Engineer: The target is a pyrophosphatase, possibly just one domain of it. The site lies mostly on helices and includes a connecting loop. Our binder is a 118-residue nanobody.

Target sequence: MSEIEDGVAAVSDIYARRFEIERDSGWYLAKLTEELGELTAADLKCAGKGRPNGKSAENLKRALADEAADLFAHLLLFCRDREIDLQEAVRDKWLSYLSAAEQAD

Starting nanobody: QVQLVESGGGMVQPGGSLRLSCAASGFTFSKYDMSWVRRAPGKGPEWVSTIGHGGYSINYADSVKGRFTISRDNAKNTLYLQMNSLKPEDTALYYCAAIYESRGEEHWGQGTQVTVSS

The predicted pose of the binder on its target:
Amino acid sequence: MSEIEDGVAAVSDIYARRFEIERDSGWYLAKLTEELGELTAADLKCAGKGRPNGKSAENLKRALADEAADLFAHLLLFCRDREIDLQEAVRDKWLSYLSAAEQAD
Amino acid sequence: QVQLVESGGGMVQPGGSLRLSCAASGFTFSKYDMSWVRRAPGKGPEWVSTIGHGGYSINYADSVKGRFTISRDNAKNTLYLQMNSLKPEDTALYYCAAIYESRGEEHWGQGTQVTVSS
């Protein structure tokens, strides 16, 4: 988990240094917006507009996974910039429900 | 075959304007971030501006902020640079580049010359 977070940050640092990108909070939000758009486009291609020539359910699924990875990577970057521990936030917000649900039984 | 072809360069007097274009083919333009980079005579490359693949994430070098405007038209596979209030120090060969953020993949054009002199 921290390996992925640190690796994604290192990739983003290389990109930003190469092209002198100033990554303010607006930049991270703009990138998230762009990546969500790409995920949506990839999912629509998978969902029902398959090509007859077999380029290929597997290739479309890989492209969808790539766009999901891009969106997730940019969410990690946003959280890092805003000092959000995303795993802890998910644990507290979502996973705590599992304990509450078990106790109600 | 990947191609990036810049155009719109030329000679202009200080204070003048030029609009550069970069026509892209052979790759999915809308998935790439795009940059303008310039090389002045006897100098190394200097980054000018970058626009994200969706057109929302835009950055400029301090030396051009307020004078240059980057834009893109993903339907036409074209990148633009509007250059206003040109100065002699803007004289350079201007390249466009296509960049895939997560993989470091880069494609470069051959450049278009901009010369600002009185």

Analyst: All structures and binding effects here are computed predictions, untested by experiment. Numbering runs sequentially along each chain, without an antibody scheme.

Initially, the binder's CDR2 loop lies against the target helix carrying Glu34. CDR3 meets target Tyr15, Arg18 and Phe19, while binder Asp33 and Glu101 form salt bridges with target Lys31. Each variant is made from the best design so far, the template, and compared with it.

Engineer: I only have budget for variants predicted to improve binding. Does Y56M qualify?

Analyst: It doesn't; predicted binding goes down. Tyr56 in CDR2 rests against target Ala30, Thr33 and Glu34, and its backbone hydrogen-bonds to that glutamate. Methionine yields no reliable pose. Perhaps its flexible chain covers this patch less steadily than the ring.

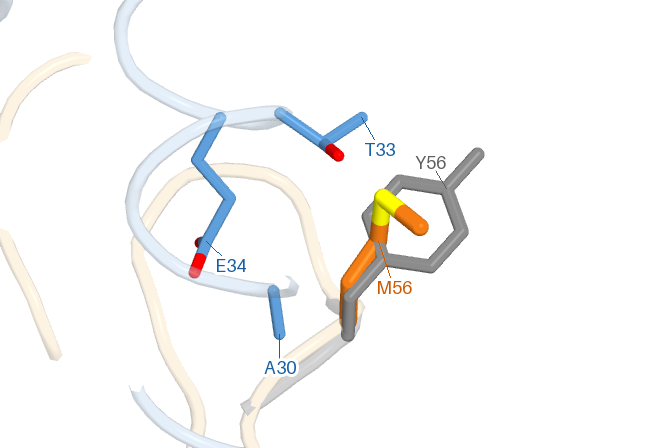
Y56M is shown with the old side chain in gray, the new one in orange, and target Ala30, Thr33 and Glu34 in blue. Only one of the repeated predictions is pictured each time, with dashes for its possible hydrogen bonds; the description keeps to bonds found in a majority of the models.

Engineer: Would the G52H variant be predicted to bind less well than the template?

Analyst: Yes, much weaker binding is predicted. Gly52 in CDR2 only grazes target Glu34, and with histidine the binder cannot be placed confidently. Glycine may be needed for its small size or the backbone shapes it permits.

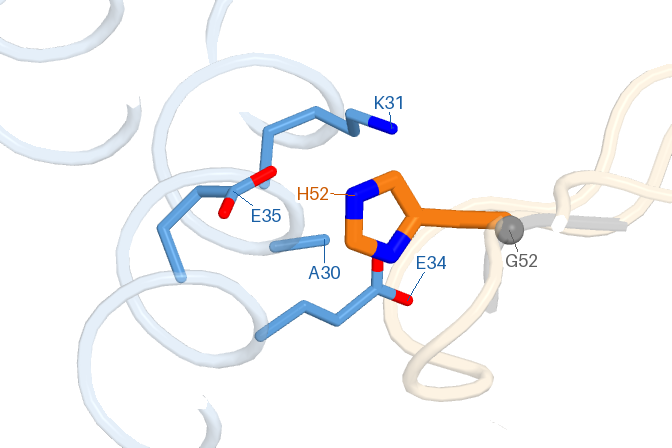
G52H is overlaid on the template's pose near target Lys31, Glu34 and Glu35.

Engineer: Say we engineer G52L into the binder. Gain, loss, or no real change?

Analyst: A large predicted loss. Glycine's light contact with target Glu34 again gives way to an uncertain pose. Since polar and hydrophobic replacements both fare badly, space or loop shape is the likelier constraint.

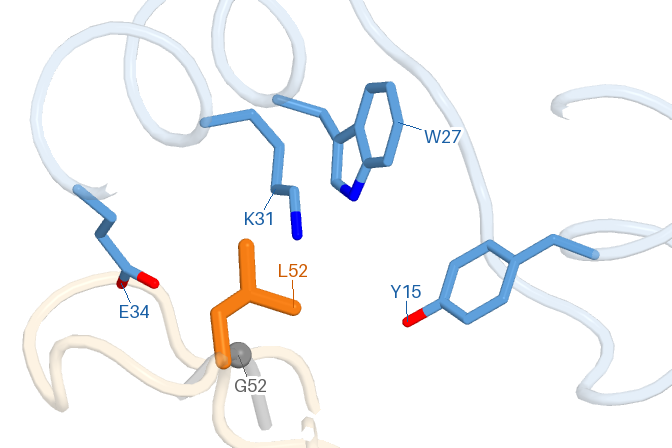
G52L appears with target Tyr15, Trp27, Lys31 and Glu34.

Engineer: For G52H with G54K, which way does modelled binding move, if at all?

Analyst: Sharply downward, in the prediction. Both CDR2 glycines brush target Glu34 in the template, and the variant has no dependable pose. Lysine could in principle complement this acidic helix, but it does not rescue the histidine change.

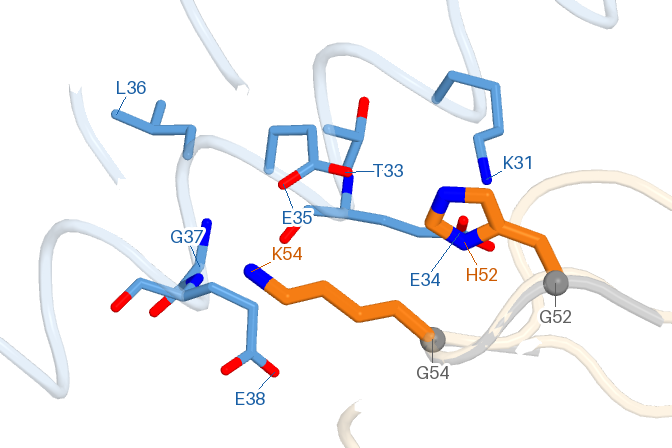
G52H and G54K are overlaid on the template's pose beside target Glu34, Glu35 and Glu38.

Engineer: How would E101T affect the binder's engagement with the target?

Analyst: It greatly weakens modelled engagement. Glu101 in CDR3 pairs with target Lys31, hydrogen-bonds to target His74 and lies against target Tyr15. Threonine leaves the pose unresolved. Short and neutral, it probably gives up more than it gains by easing repulsion from nearby target Glu35.

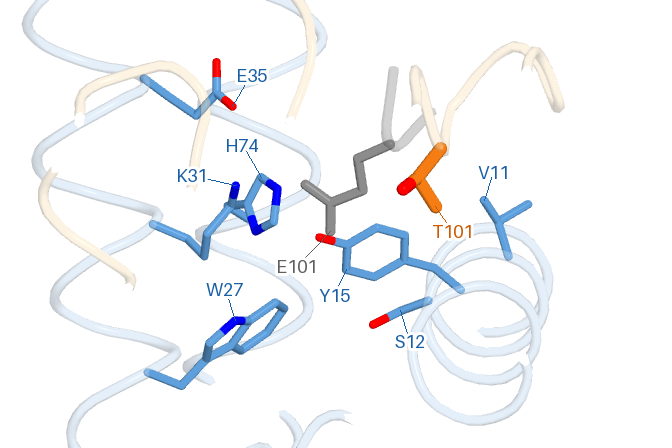
E101T is shown among target Tyr15, Lys31, Glu35 and His74.

Engineer: Does Y56H qualify for my budget?

Analyst: It doesn't; expected binding falls steeply. No trustworthy arrangement replaces tyrosine's contacts with target Ala30, Thr33 and Glu34. Histidine keeps a ring, but may be too polar for a patch formed by methyl groups and the carbon stem of a glutamate.

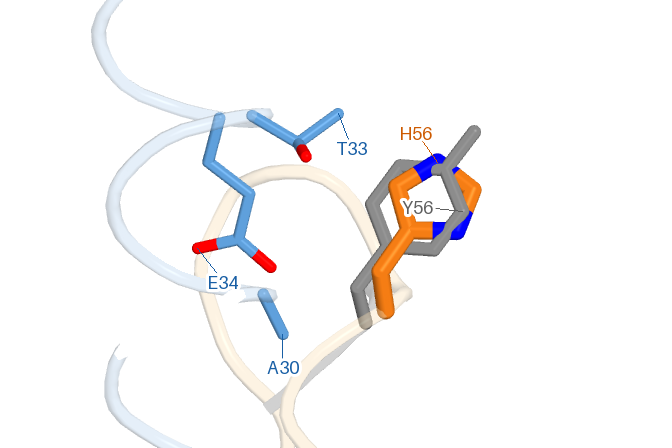
Y56H appears beside target Ala30, Thr33 and Glu34.

Engineer: Is weaker binding predicted for Y56F?

Analyst: No, comparable binding is predicted, and the template stays. Phenylalanine covers the same target residues and keeps the backbone hydrogen bond to target Glu34. The tyrosine hydroxyl therefore seems dispensable.

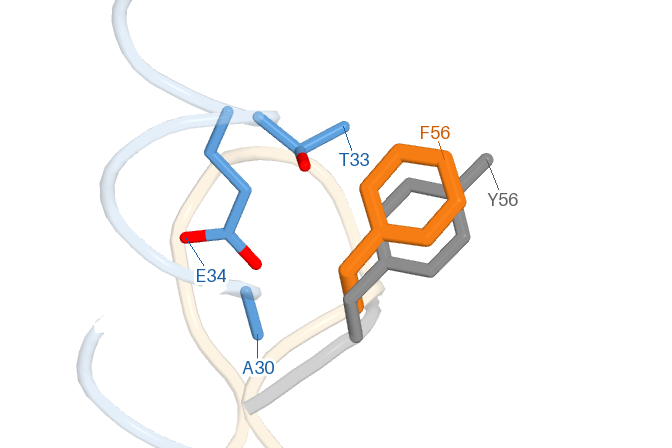
Y56F is drawn with target Ala30, Thr33 and Glu34.

Engineer: Suppose we introduce S57T and N59D together. Gain, loss, or neither?

Analyst: A heavy loss is predicted. In CDR2, Ser57 touches target Lys31 and hydrogen-bonds to target Glu34 through both backbone and side chain, while Asn59 bonds to the backbone of target Glu22. The variant's placement is uncertain. Threonine's methyl might crowd the helix, or aspartate might be repelled by the acidic target loop; their effects cannot be separated.

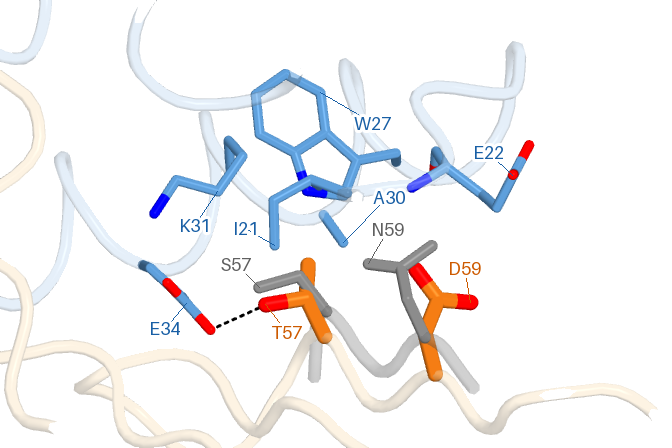
S57T and N59D appear with target Glu22, Trp27, Lys31 and Glu34.

Engineer: For H53N with Y56N, what is the direction of any shift in predicted binding?

Analyst: Downward: computed binding deteriorates greatly. His53 in CDR2 lies against target Glu34 and Glu38, next to the patch under binder Tyr56. With asparagines at both positions, no convincing pose emerges. Trading both rings for small amides plausibly removes too much contact surface, though neither change can be blamed alone.

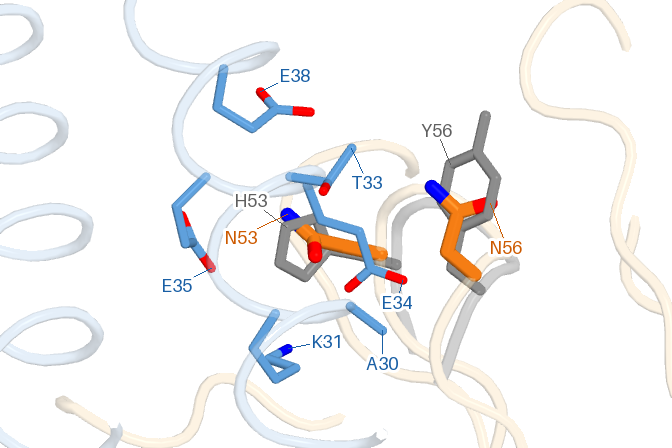
H53N and Y56N are shown with target Ala30, Thr33, Glu34 and Glu38.

Engineer: What would H53E do to engagement?

Analyst: It weakens predicted engagement. Where histidine touches target Glu34 and Glu38, glutamate keeps only the latter packing contact and brings negative charge close to target Glu34, Glu35 and Glu38. Repulsion is the likely cost.

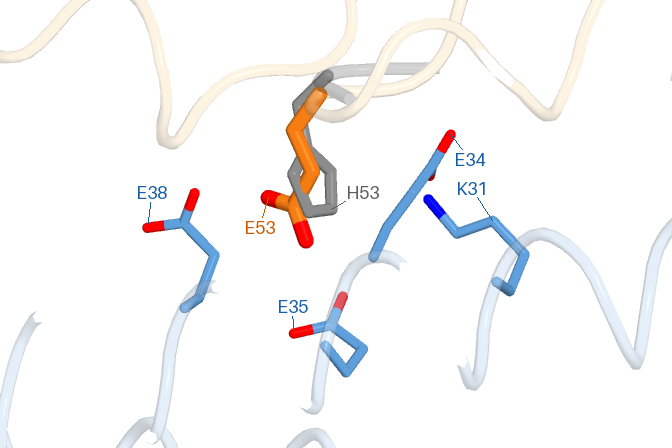
H53E appears near target Glu34, Glu35 and Glu38.

Engineer: With my budget reserved for predicted improvements, is E101Y eligible?

Analyst: It isn't; modelled binding goes down. Tyrosine retains the contacts with target Tyr15 and His74, reaches target Val11 and adds a backbone hydrogen bond to target Tyr15. But the salt bridge to target Lys31 disappears. That charge pair apparently matters more than the added contacts.

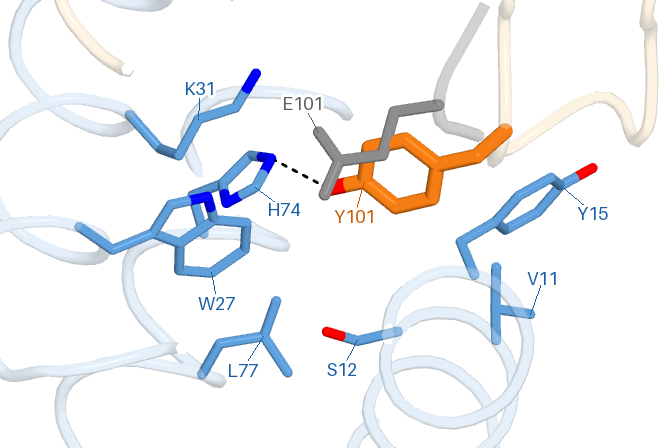
E101Y is drawn among target Val11, Tyr15, Lys31 and His74.

Engineer: Would the variant with T50Y and H53V be expected to bind less well than the template?

Analyst: Yes, weaker binding is expected. In CDR2, Tyr50 touches target Ile21 as threonine does, but Val53 scarcely reaches target Glu34 and Glu38. Hydrogen bonds also vanish between binder Asp33 and target Tyr15, and between the binder's Gly55 backbone and target Glu34, while binder Ser57 leaves target Lys31. A new backbone bond from binder Gly104 to target Tyr15 apparently cannot compensate. Either change might be shifting how the binder sits.

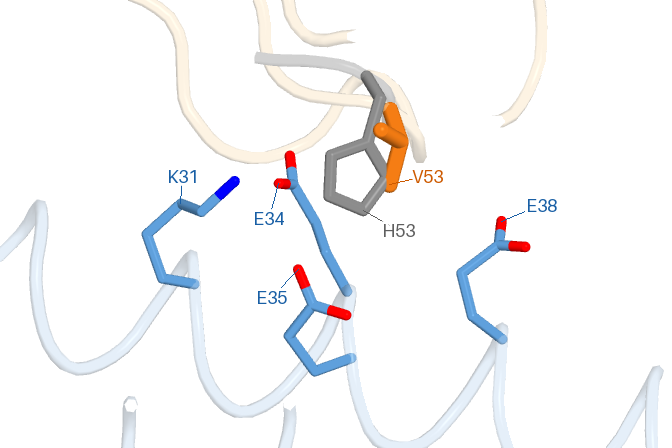
H53V is shown with target Lys31, Glu34, Glu35 and Glu38.

Engineer: Say we engineer in Y56L and I99M. Gain, loss, or no real change?

Analyst: A predicted gain, and both changes enter the template. Leu56 keeps tyrosine's contacts with target Ala30, Thr33 and Glu34, including the backbone hydrogen bond. Met99 in CDR3 meets target Tyr15 and Phe19, as isoleucine does. The unchanged partners do not explain the gain. A better hydrophobic fit is possible, but this variant cannot assign it to either change.

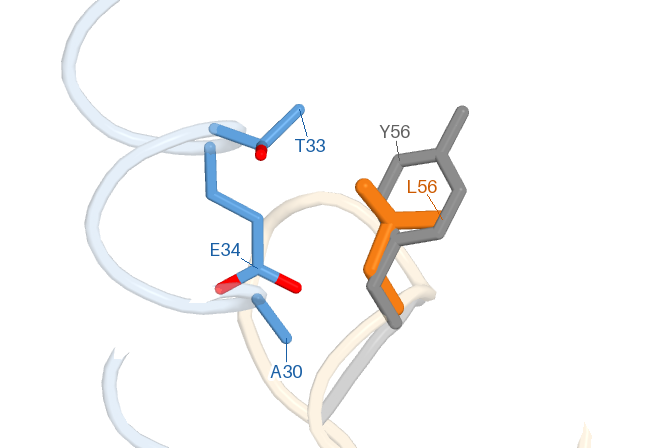
Y56L appears against target Ala30, Thr33 and Glu34.

Engineer: For E101D, indicate the direction of any change in predicted binding.

Analyst: Steeply downward, by prediction. Aspartate preserves the charge, yet gives no reliable pose. Being one carbon shorter, it may fail to reach target Lys31 and His74 as glutamate does. Together with threonine and tyrosine, it suggests this position needs both charge and length.

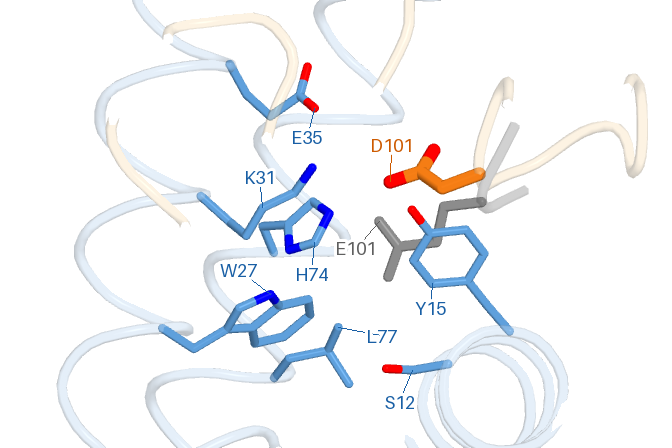
E101D is shown among target Tyr15, Lys31, Glu35 and His74.

Engineer: How would D33K with E106Q alter engagement?

Analyst: Computed engagement becomes far weaker. Asp33 in CDR1 pairs with target Lys31 and both touches and hydrogen-bonds to target Tyr15. Glu106 in CDR3 pairs with target Arg18 and rests on target Phe19. The variant cannot be positioned with confidence. Reversing one charge and neutralizing the other presumably breaks both salt bridges, though their separate costs are unknown.

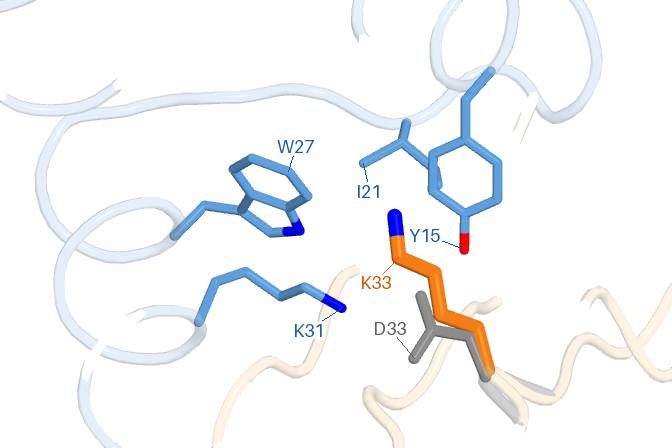
D33K is overlaid on the template's pose near target Tyr15, Trp27 and Lys31.

Engineer: Does M99F earn a place in the budget?

Analyst: It doesn't; predicted binding drops sharply. Phenylalanine touches target Tyr15 and Phe19 just as methionine does, so the contacts leave the drop unexplained. A rigid ring may fit against these aromatic residues less readily than a flexible chain.

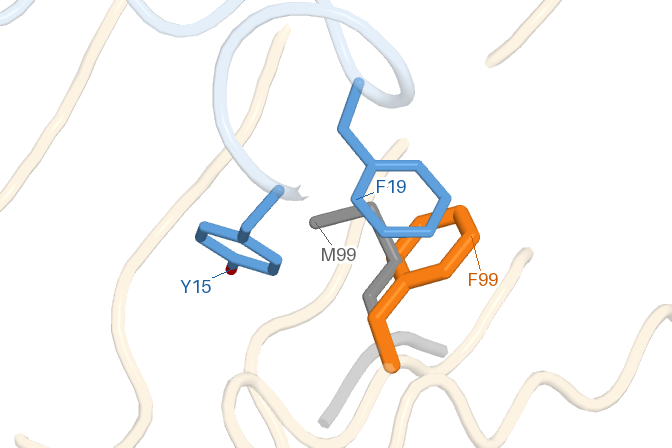
M99F appears beside target Tyr15 and Phe19.

Engineer: Would the N59V variant be predicted to bind less well than the template?

Analyst: No, better binding is predicted, and Val59 joins the template. This CDR2 position trades its hydrogen bond to the target's Glu22 backbone for contact with target Trp27. Binder framework residue Trp47 gains contacts with target Ile21 and Glu22, binder Ser57 reaches target Ala30, and binder Asp33 is no longer close to the like charge of target Glu34. A small hydrophobic group against the target tryptophan seems to help the surrounding interface settle.

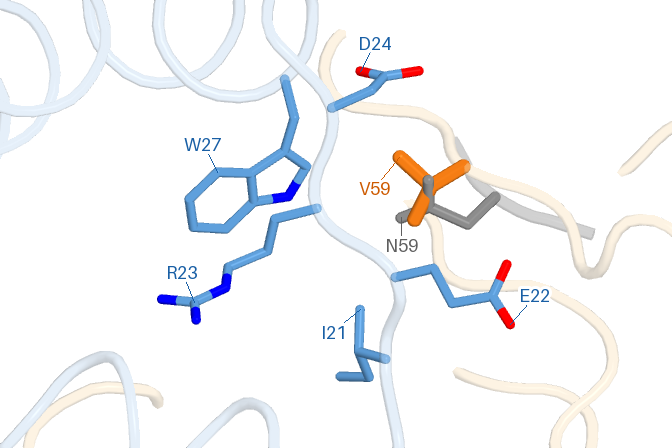
N59V is drawn with target Ile21, Glu22 and Trp27.

Engineer: Suppose we make V59N and M99I together. Gain, loss, or neither?

Analyst: A large modelled loss. Binder Asn59 regains its bond to the target's Glu22 backbone and touches target Ile21, but leaves target Trp27. Binder Ile99 keeps target Tyr15 and Phe19 but misses target Ile21, which methionine now reaches. Binder Trp47 swaps contact with target Glu22 for a hydrogen bond to the target's Phe19 backbone, and binder Glu101 loses its packing against target His74. Because this loss is larger than the gain from N59V, methionine probably contributes too.

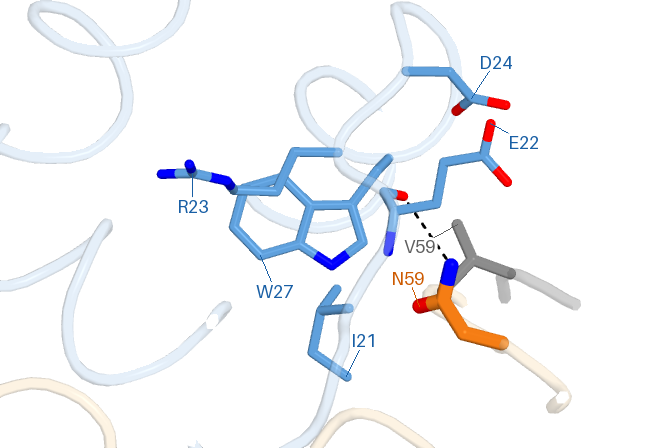
V59N appears with target Ile21, Glu22 and Trp27.

Engineer: For M99G, which direction does computed binding take, if any?

Analyst: Downward: predicted binding deteriorates severely. Glycine hardly contacts target Tyr15 and Phe19 and loses target Ile21. Binder Trp47 and Trp108 also come away from target Phe19. Binder Glu101 gains a hydrogen bond to target Ser12 and moves clear of target Glu35, but that apparently cannot offset a gap in the hydrophobic cluster.

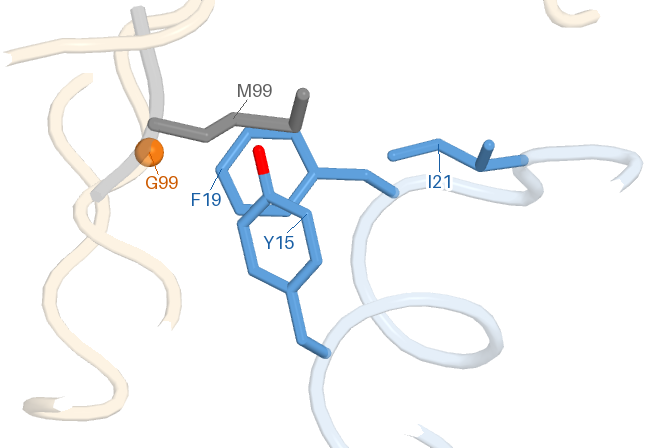
M99G is shown with target Tyr15, Phe19 and Ile21.

Engineer: Which design comes out best overall?

Analyst: The one carrying Y56L, N59V and I99M. It is predicted to bind far better than the starting nanobody, with moderate confidence in the modelled interface.

Its sequence: QVQLVESGGGMVQPGGSLRLSCAASGFTFSKYDMSWVRRAPGKGPEWVSTIGHGGLSIVYADSVKGRFTISRDNAKNTLYLQMNSLKPEDTALYYCAAMYESRGEEHWGQGTQVTVSS

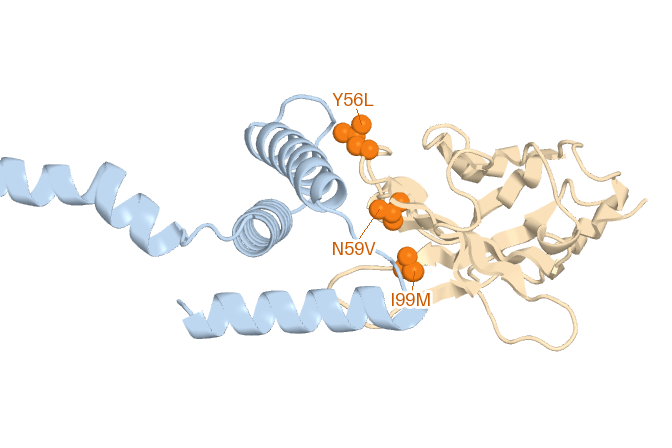
The whole complex shows the target in pale blue and the binder in pale orange, with the Y56L, N59V and I99M side chains as orange spheres.

Engineer: What does this target want from a binder?

Analyst: The predictions favor hydrophobic cover over target Tyr15, Phe19, Ile21 and Trp27. Binder Met99 supplies a long, flexible chain, supported by Trp47 and Trp108, while binder Val59 meets the target tryptophan. At binder position 56, the best design has leucine, and tyrosine and phenylalanine also serve.

They also favor keeping the binder's acidic residues opposite the target's basic ones: Asp33 and a full-length Glu101 for target Lys31, and Glu106 for target Arg18. Along the acidic helix, the best design keeps binder Gly52 and His53, with the backbone of binder positions 54 to 57 and the Ser57 hydroxyl bonding to target Glu34. The binder's own Lys31 pairs with target Glu38 and Glu67.

On the binder, the predictions argue against bulk at 52, negative charge at 53, histidine or methionine at 56, glycine or phenylalanine at 99, and shortening or neutralizing Glu101.